Tuning a nanobody against an FHA domain from Butyrivibrio crossotus

One glutamate stands out at this site on the Butyrivibrio crossotus FHA domain protein. It sits on a strand between hydrophobic neighbours, and three side chains of our starting nanobody converge on it. The structures and every effect on binding described here come from computation, with no experiment behind them.

Target sequence: MDSESLNKRGYIEGIRGVYAGYIIELEQGEQLIIGSSGSEANLVIRSDNVSSMHCVITCNGIVGSYIVTDFSKEGTYLSDGTRLSYGNPAIVPANTIVYIGDIENAFKVR

Starting nanobody: DVQLQASGGGSVQAGGSLRLSCVASQNIFSKSSAGWYRQVPGSQRERVALIIAEYIRYAGSVEGRFTISRDNAKNSIYLQMNNLKPEDSAVYYCRALRETAYWGQGTQVTVSS

Structure prediction before any mutation:
């Protein structure tokens, strides 16, 4: 019962930084807004290397497909070295690591 | 093994308040995604509130009326429910999510008009 109702949710695991070890559950279409300002972001990382509104992560797929959109000055990077284009939604597959500004703030989309 | 014990449910008239508690047998809530879910018979369990470190989210239907909180010293999370409505009637479950989900047994909330 519970596993089937939860299959359509996203799970974002903190790898490095203040959220290391946590799993953040996202409902379909829910926006995780990462940034250094609590007035602009709902997931706050207080760091000089993180923009006030840095990026938005959402899920809308059964198999954990994610959409990541960068709005930062410092960059949002994927584990393959790709720097995301500003303002352009990117489809990010499960098990990719997303870096927020630098390597010290990292999340794995599951 | 981690066990979660939910309590604080009961019957209340619309407009009333209840406070749910969930006590863990170990220190789990400080290291996990903690939350409250609710379910009526025949429906899927829905997320009501979530707390992860300082990240807190509520279902839109309860925003402004419900407040989740965590007390790591007591291995507990709470759900303060104000201005209750009949549609809030459900079994409420607490959850801690790390490598796997740990669920409480549920506590019944019944709101009468």

I number each chain sequentially, without an antibody scheme. That glutamate is the target's Glu25, which forms salt bridges with the binder's Arg47 and Arg95 and a hydrogen bond with its Tyr37. Beside it, the target's Tyr22, Ile23 and Ile24 meet the binder's CDR loops. Each mutant is built on and compared with the template, meaning the best design so far.

The first mutant combines Ser30Met and Ser33Ile in CDR1 with Leu97Trp in CDR3, and its predicted binding is far worse. In the template, Ser30 makes a backbone hydrogen bond to the target's Tyr22, Ser33 bonds to the backbone of target Ile23, and Leu97 rests against target Tyr11 and Ile23. The mutant has no reliable pose. Three larger side chains may crowd the strand, but we cannot single one out.

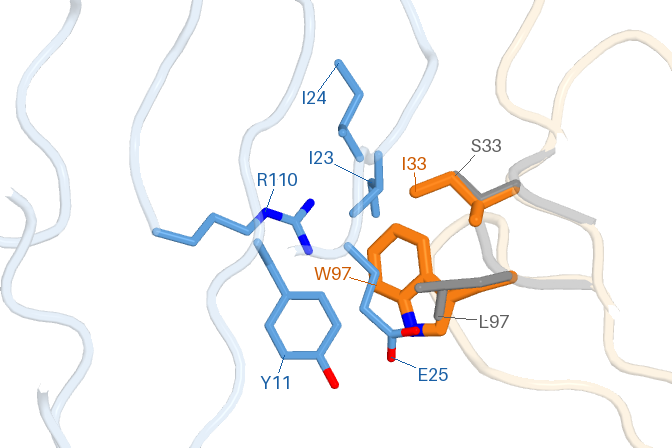
Ser33Ile and Leu97Trp laid onto the earlier design's pose near target Tyr11, Ile23, Ile24 and Glu25, with old side chains gray, new ones orange and target residues blue. These views use one predicted model apiece and draw its polar contacts as dashes; a bond that most other predictions lack is treated as absent in the text.

Our model suggests that Ser33Arg greatly hinders recognition of the target. Serine's short side chain reaches the backbone of target Ile23, whereas with arginine the complex cannot be placed with confidence. Arginine can donate hydrogen bonds too, but it is probably too long for so close an approach.

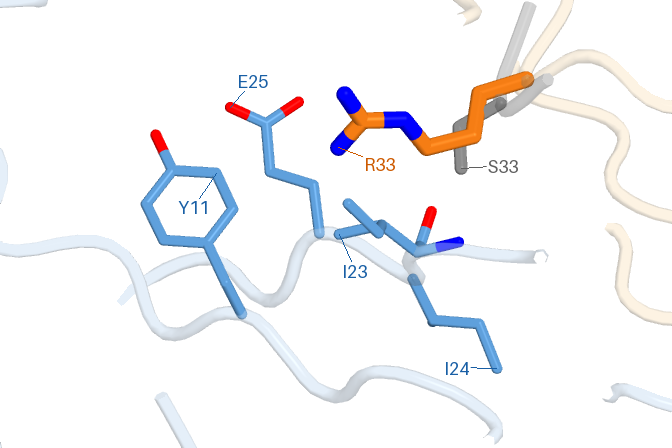
Ser33Arg with target Tyr11, Ile23, Ile24 and Glu25.

Ser30Thr is expected to leave binding about as it is. The hydrogen bond to the target's Tyr22 survives, which makes sense for a bond that uses the binder's backbone. The added methyl group finds no new partner, and we keep serine.

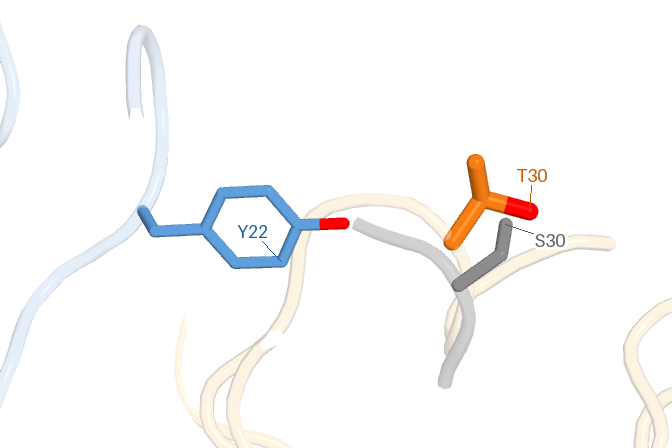
Ser30Thr beside target Tyr22.

The Arg95Leu mutant, altered in CDR3, is predicted to bind far worse than the template. Leucine cannot replace the salt bridge to target Glu25, and no dependable pose emerges. I infer that this carboxylate needs Arg95 even with the binder's Arg47 still available.

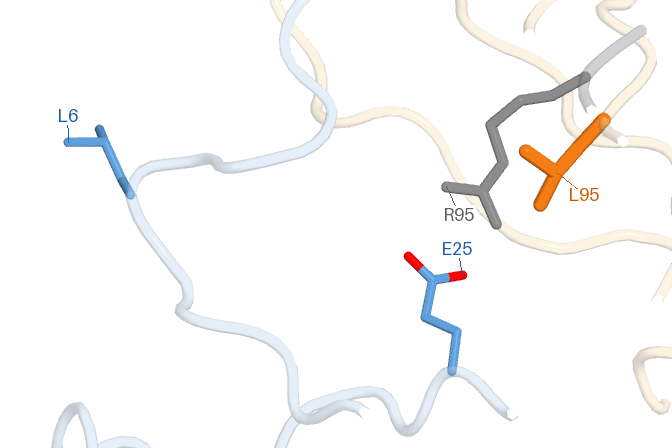
Arg95Leu with target Leu6 and Glu25.

In the model, Ser30Gly has little effect on recognition. The backbone bond to target Tyr22 persists with no side chain at all, so the serine hydroxyl seems to contribute little. The template stays unchanged.

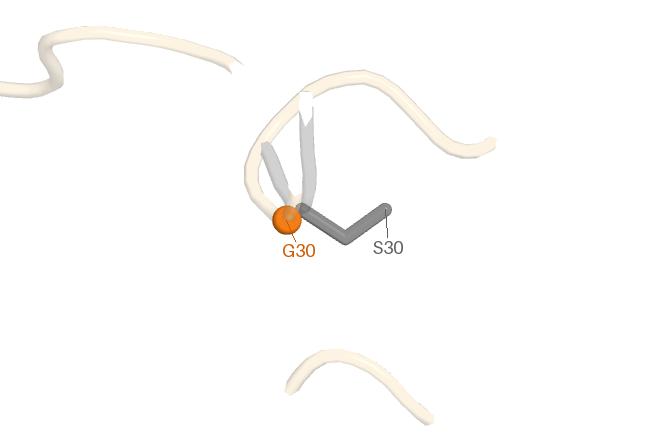
Ser30Gly, with no target residue close enough to be drawn.

Ser30Ile is likewise expected to leave binding roughly unchanged. Here the contacts do shift: position 30 loses steady contact, and Ser33 loses its bond to target Ile23. Meanwhile the binder's Lys31 bonds to the backbone of target Ala20 and leans on Gly21. CDR1 apparently can trade one set of contacts for another, but with no net gain we retain Ser30.

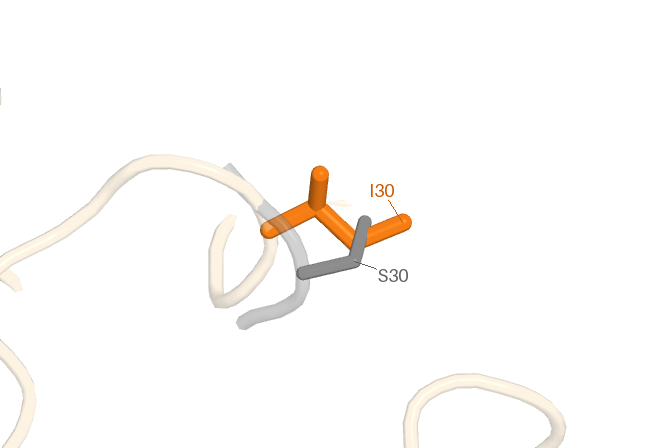
Ser30Ile, with no target residue near enough to show.

With Ile52Arg in CDR2, computed binding is worse. Isoleucine lies against the target's Tyr22 and Ile24, and the arginine mutant has no trustworthy pose. Although the target has glutamates nearby, this particular spot is hydrophobic and probably a poor home for a long, charged side chain.

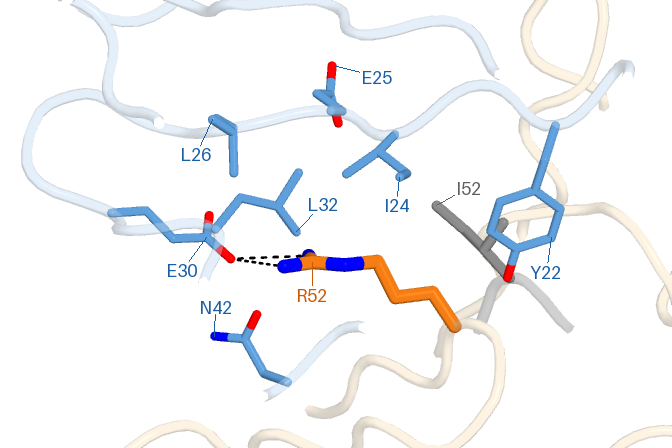
Ile52Arg among target Tyr22, Ile24, Glu25, Leu26 and Glu30.

The model suggests that Leu97Lys hinders recognition. Leucine covers the target's Tyr11 and Ile23, and with lysine the binding mode becomes uncertain. Lysine has a hydrocarbon stem, but its charged tip presumably suits that nonpolar patch badly.

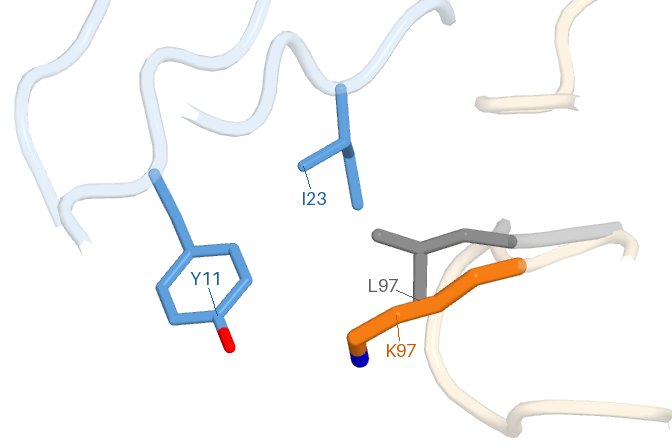
Leu97Lys facing target Tyr11 and Ile23.

Leu97Glu is expected to weaken binding severely. Again no clear pose replaces the leucine's packing on target Tyr11 and Ile23. Since both charges fare poorly, the simplest reading is that this patch prefers a hydrophobic partner.

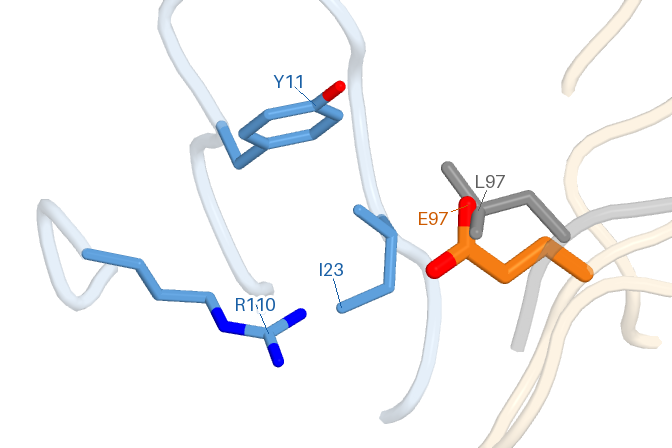
Leu97Glu with target Tyr11, Ile23 and Arg110.

The next mutant carries Lys31Thr, Ile52Val and Glu99Ser, one in each CDR, and its predicted binding is better. Position 31 only grazes target Gly21 and Tyr22 before and after, and position 99 has no steady contact either way. Valine keeps the packing on target Tyr22 but gives up Ile24, while the binder's Leu50 now meets target Glu25. A smaller residue at 52 might let the surfaces settle differently, though no edit is isolated. All three enter the template.

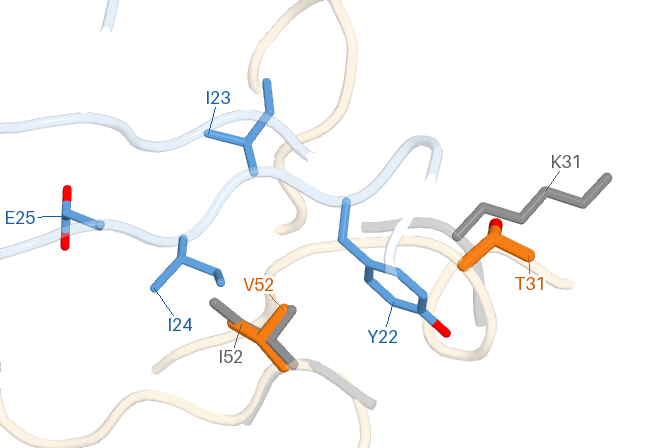
Ile52Val and Lys31Thr with target Tyr22, Ile23, Ile24 and Glu25.

Our model suggests that Arg57Gly, in CDR2, strongly impairs recognition. In the template this arginine forms a salt bridge with the target's Glu30 and lies against both Glu30 and Asn42. Glycine offers neither charge nor packing surface and may also loosen the backbone, any of which could explain why no convincing pose is found.

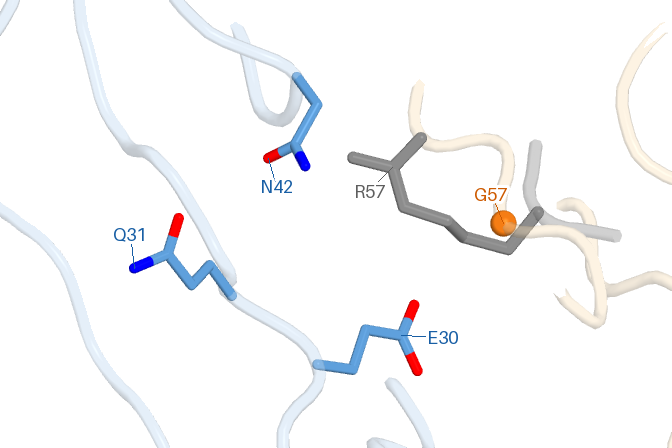
Arg57Gly with target Glu30, Gln31 and Asn42.

Ser33Tyr is expected to weaken binding greatly. Tyrosine retains a hydroxyl but carries it beyond a large ring, far from where serine meets the backbone of target Ile23, and the pose is unresolved. As with arginine, bulk is the likely problem, since the Ser30Ile mutant lost this hydrogen bond at no apparent cost.

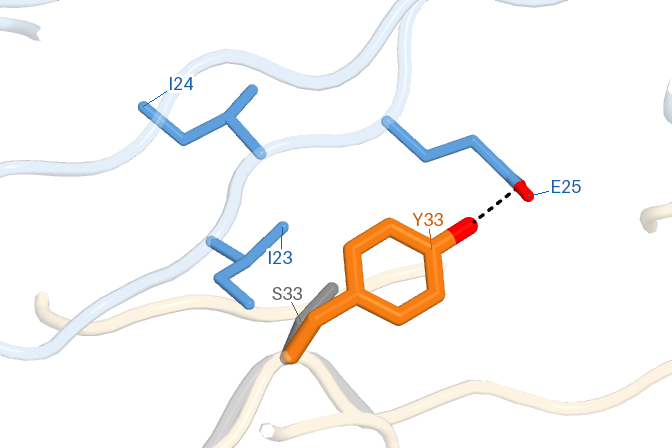
Ser33Tyr against target Ile23, Ile24 and Glu25.

The Arg98Gly mutant, changed in CDR3, is predicted to bind better than the template. Both residues merely brush target Ile23. Elsewhere, the binder's Arg45 gains a backbone hydrogen bond with target Arg9, its Arg95 comes near that same positive charge, and its Tyr55 loses a hydrogen bond to target Glu30. These mixed changes do not explain the gain, though glycine may let the loop relax. Gly98 is carried forward.

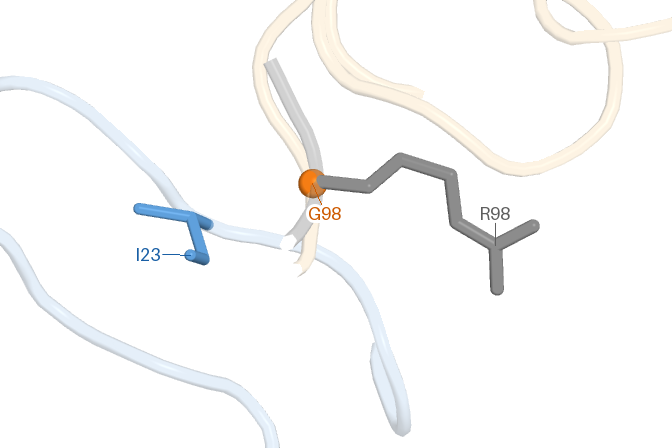
Arg98Gly beside target Ile23.

Taken together, Val52Ile, Glu54Pro and Arg95Lys greatly hinder recognition in the model. In the current template Val52 contacts target Tyr19, Tyr22 and Ile24, Glu54 skims Tyr19, and Arg95 pairs with Glu25. The mutant cannot be reliably placed. Isoleucine was accommodated in the starting design, so I suspect proline's constraint on CDR2 or lysine's shorter reach, but the effects cannot be separated.

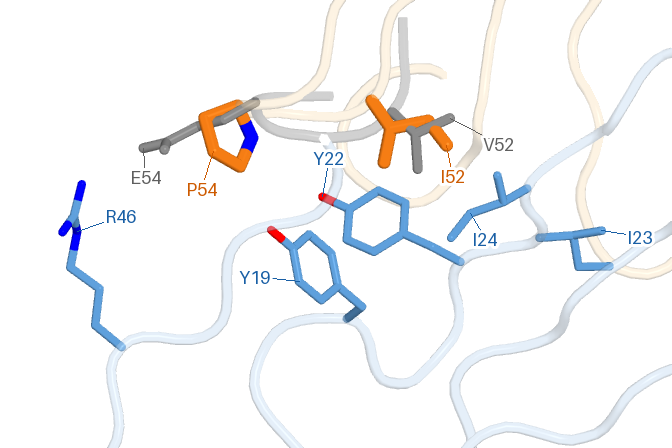
Val52Ile and Glu54Pro with target Tyr19, Tyr22, Ile24 and Arg46.

Thr31Tyr, Ser33Thr and Gly98Asp together are expected to weaken binding. Threonine preserves the bond to the backbone of target Ile23, while Tyr31 only brushes target Tyr22 and Asp98 only brushes Ile23. The binder's Tyr37 stops packing on target Glu25, and its Arg45 loses the bond to target Arg9, although the repulsion between Arg95 and Arg9 also goes. The whole binder may have shifted a little, and no single edit can be blamed.

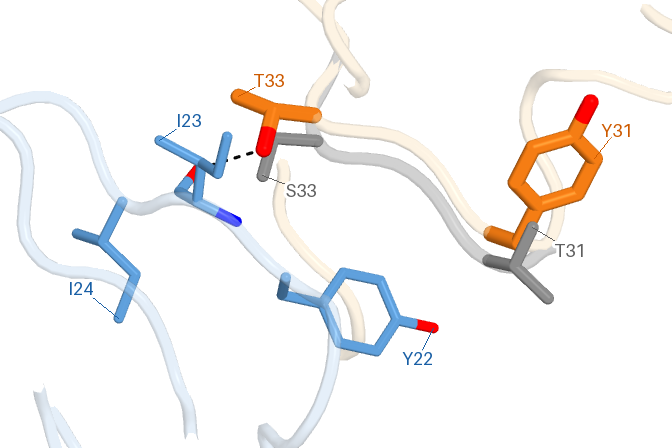
Ser33Thr and Thr31Tyr with target Tyr22, Ile23 and Ile24.

For Val52Gly, computed binding is far worse than the template's. Valine's packing on target Tyr19, Tyr22 and Ile24 dwindles to a glancing contact with Tyr22. The framework's Trp103 picks up target Leu6, apparently too little to compensate. Alongside the arginine result, this suggests that position 52 needs a compact hydrophobic side chain to fill the space.

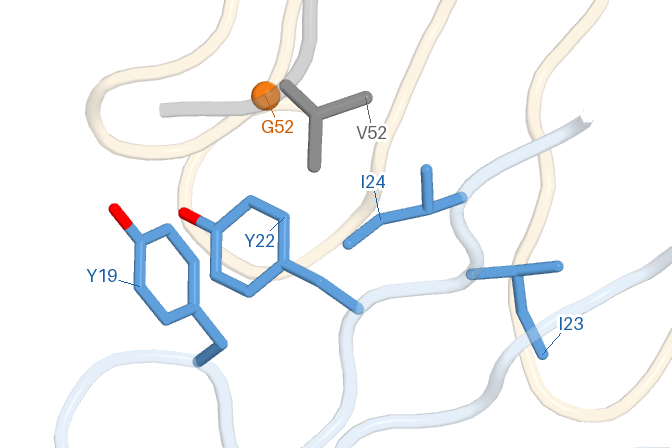
Val52Gly with target Tyr19, Tyr22, Ile23 and Ile24.

Our model suggests that the combination of Ser32Gly, Ser33Ala and Tyr55Phe sharply reduces recognition. In the template, Ser32 lightly touches target Tyr22, Ser33 bonds to the Ile23 backbone, and Tyr55 of CDR2 nestles among target Ile24, Leu32, Asn42 and Leu43. Each edit removes a hydroxyl, and no firm pose remains. Phenylalanine should offer similar packing, so lost polar groups or a floppier CDR1 may be responsible.

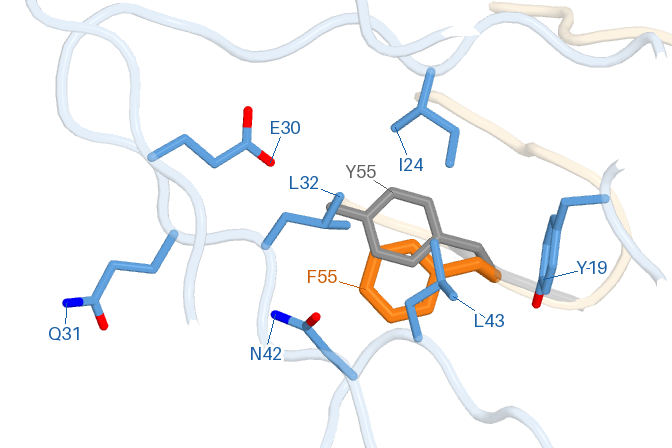
Tyr55Phe laid onto the earlier design's pose, among target Ile24, Glu30, Leu32, Asn42 and Leu43.

Tyr55His, Arg95Gly and Gly98Asp together are expected to weaken binding drastically. The pose is again uncertain. Histidine brings a smaller, more polar ring to the patch around target Ile24, Leu32 and Leu43, glycine removes a salt bridge to Glu25, and aspartate adds charge near Ile23. Given Arg95Leu, losing the arginine could be enough, so we learn little about the other two edits.

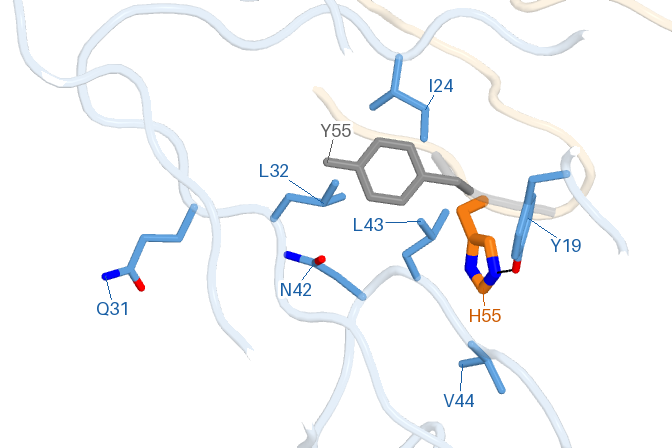
Tyr55His among target Tyr19, Ile24, Leu32, Asn42 and Leu43.

The Ala53Leu mutant, altered in CDR2, is predicted to bind better. Alanine already touches the target's Tyr19 and Tyr22, and leucine keeps both while reaching Val18. The additional hydrophobic cover plausibly outweighs two losses, the packing of the binder's Tyr37 on target Glu25 and the backbone bond from its Arg45 to target Arg9. Leu53 joins the template.

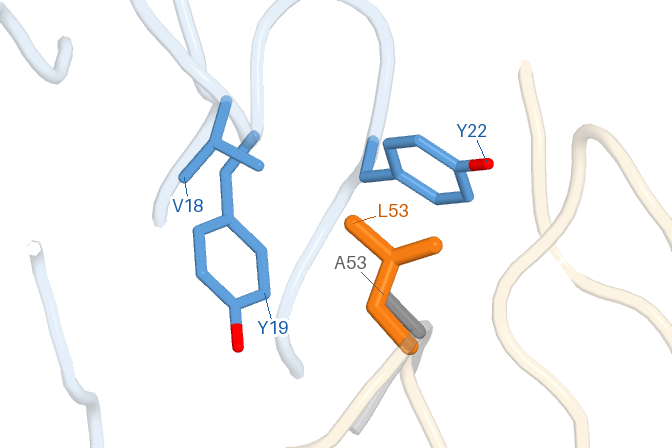
Ala53Leu with target Val18, Tyr19 and Tyr22.

This makes the overall best design the one carrying Lys31Thr, Ile52Val, Ala53Leu, Arg98Gly and Glu99Ser. Its modelled interface is confident, and it is predicted to bind far better than the starting nanobody.

Final nanobody: DVQLQASGGGSVQAGGSLRLSCVASQNIFSTSSAGWYRQVPGSQRERVALIVLEYIRYAGSVEGRFTISRDNAKNSIYLQMNNLKPEDSAVYYCRALGSTAYWGQGTQVTVSS

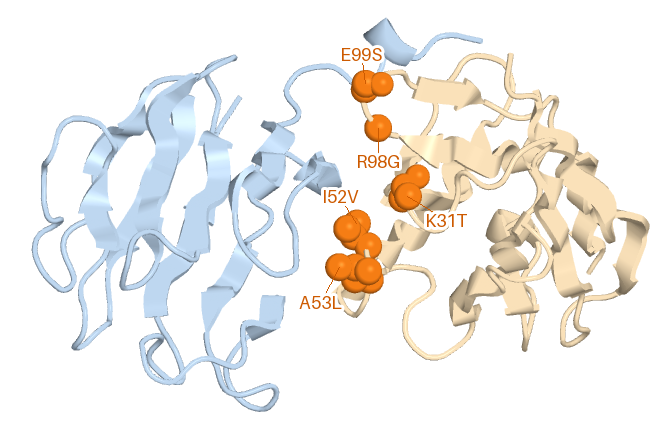
The whole final complex, with the target pale blue, the binder pale orange and the side chains that differ from the start as orange spheres.

For this target, the predictions favor arginines facing the acidic residues: binder Arg95 against Glu25, and Arg57 against Glu30. The binder's Arg47 bridges target Glu25, Glu27 and Glu30, and its Tyr37 bonds to Glu25, though neither was varied. Binder Glu54 supplies the opposite pairing, with target Arg46.

Alongside these charges, the predictions favor fitted hydrophobic side chains. The binder does best with a compact one such as valine at 52, leucine at 53 reaching target Val18, Tyr19 and Tyr22, and leucine at 97 over target Tyr11 and Ile23. Tyr55 covers target Ile24, Leu32 and Leu43 and looks worth keeping, although it was only changed in combination. A small serine suits position 33, glycine is preferred to arginine at 98, and position 30 tolerates several small or aliphatic residues. The changes to avoid are bulk at 33, charge at 52 or 97, emptying position 52, and removing the arginine at 57 or 95.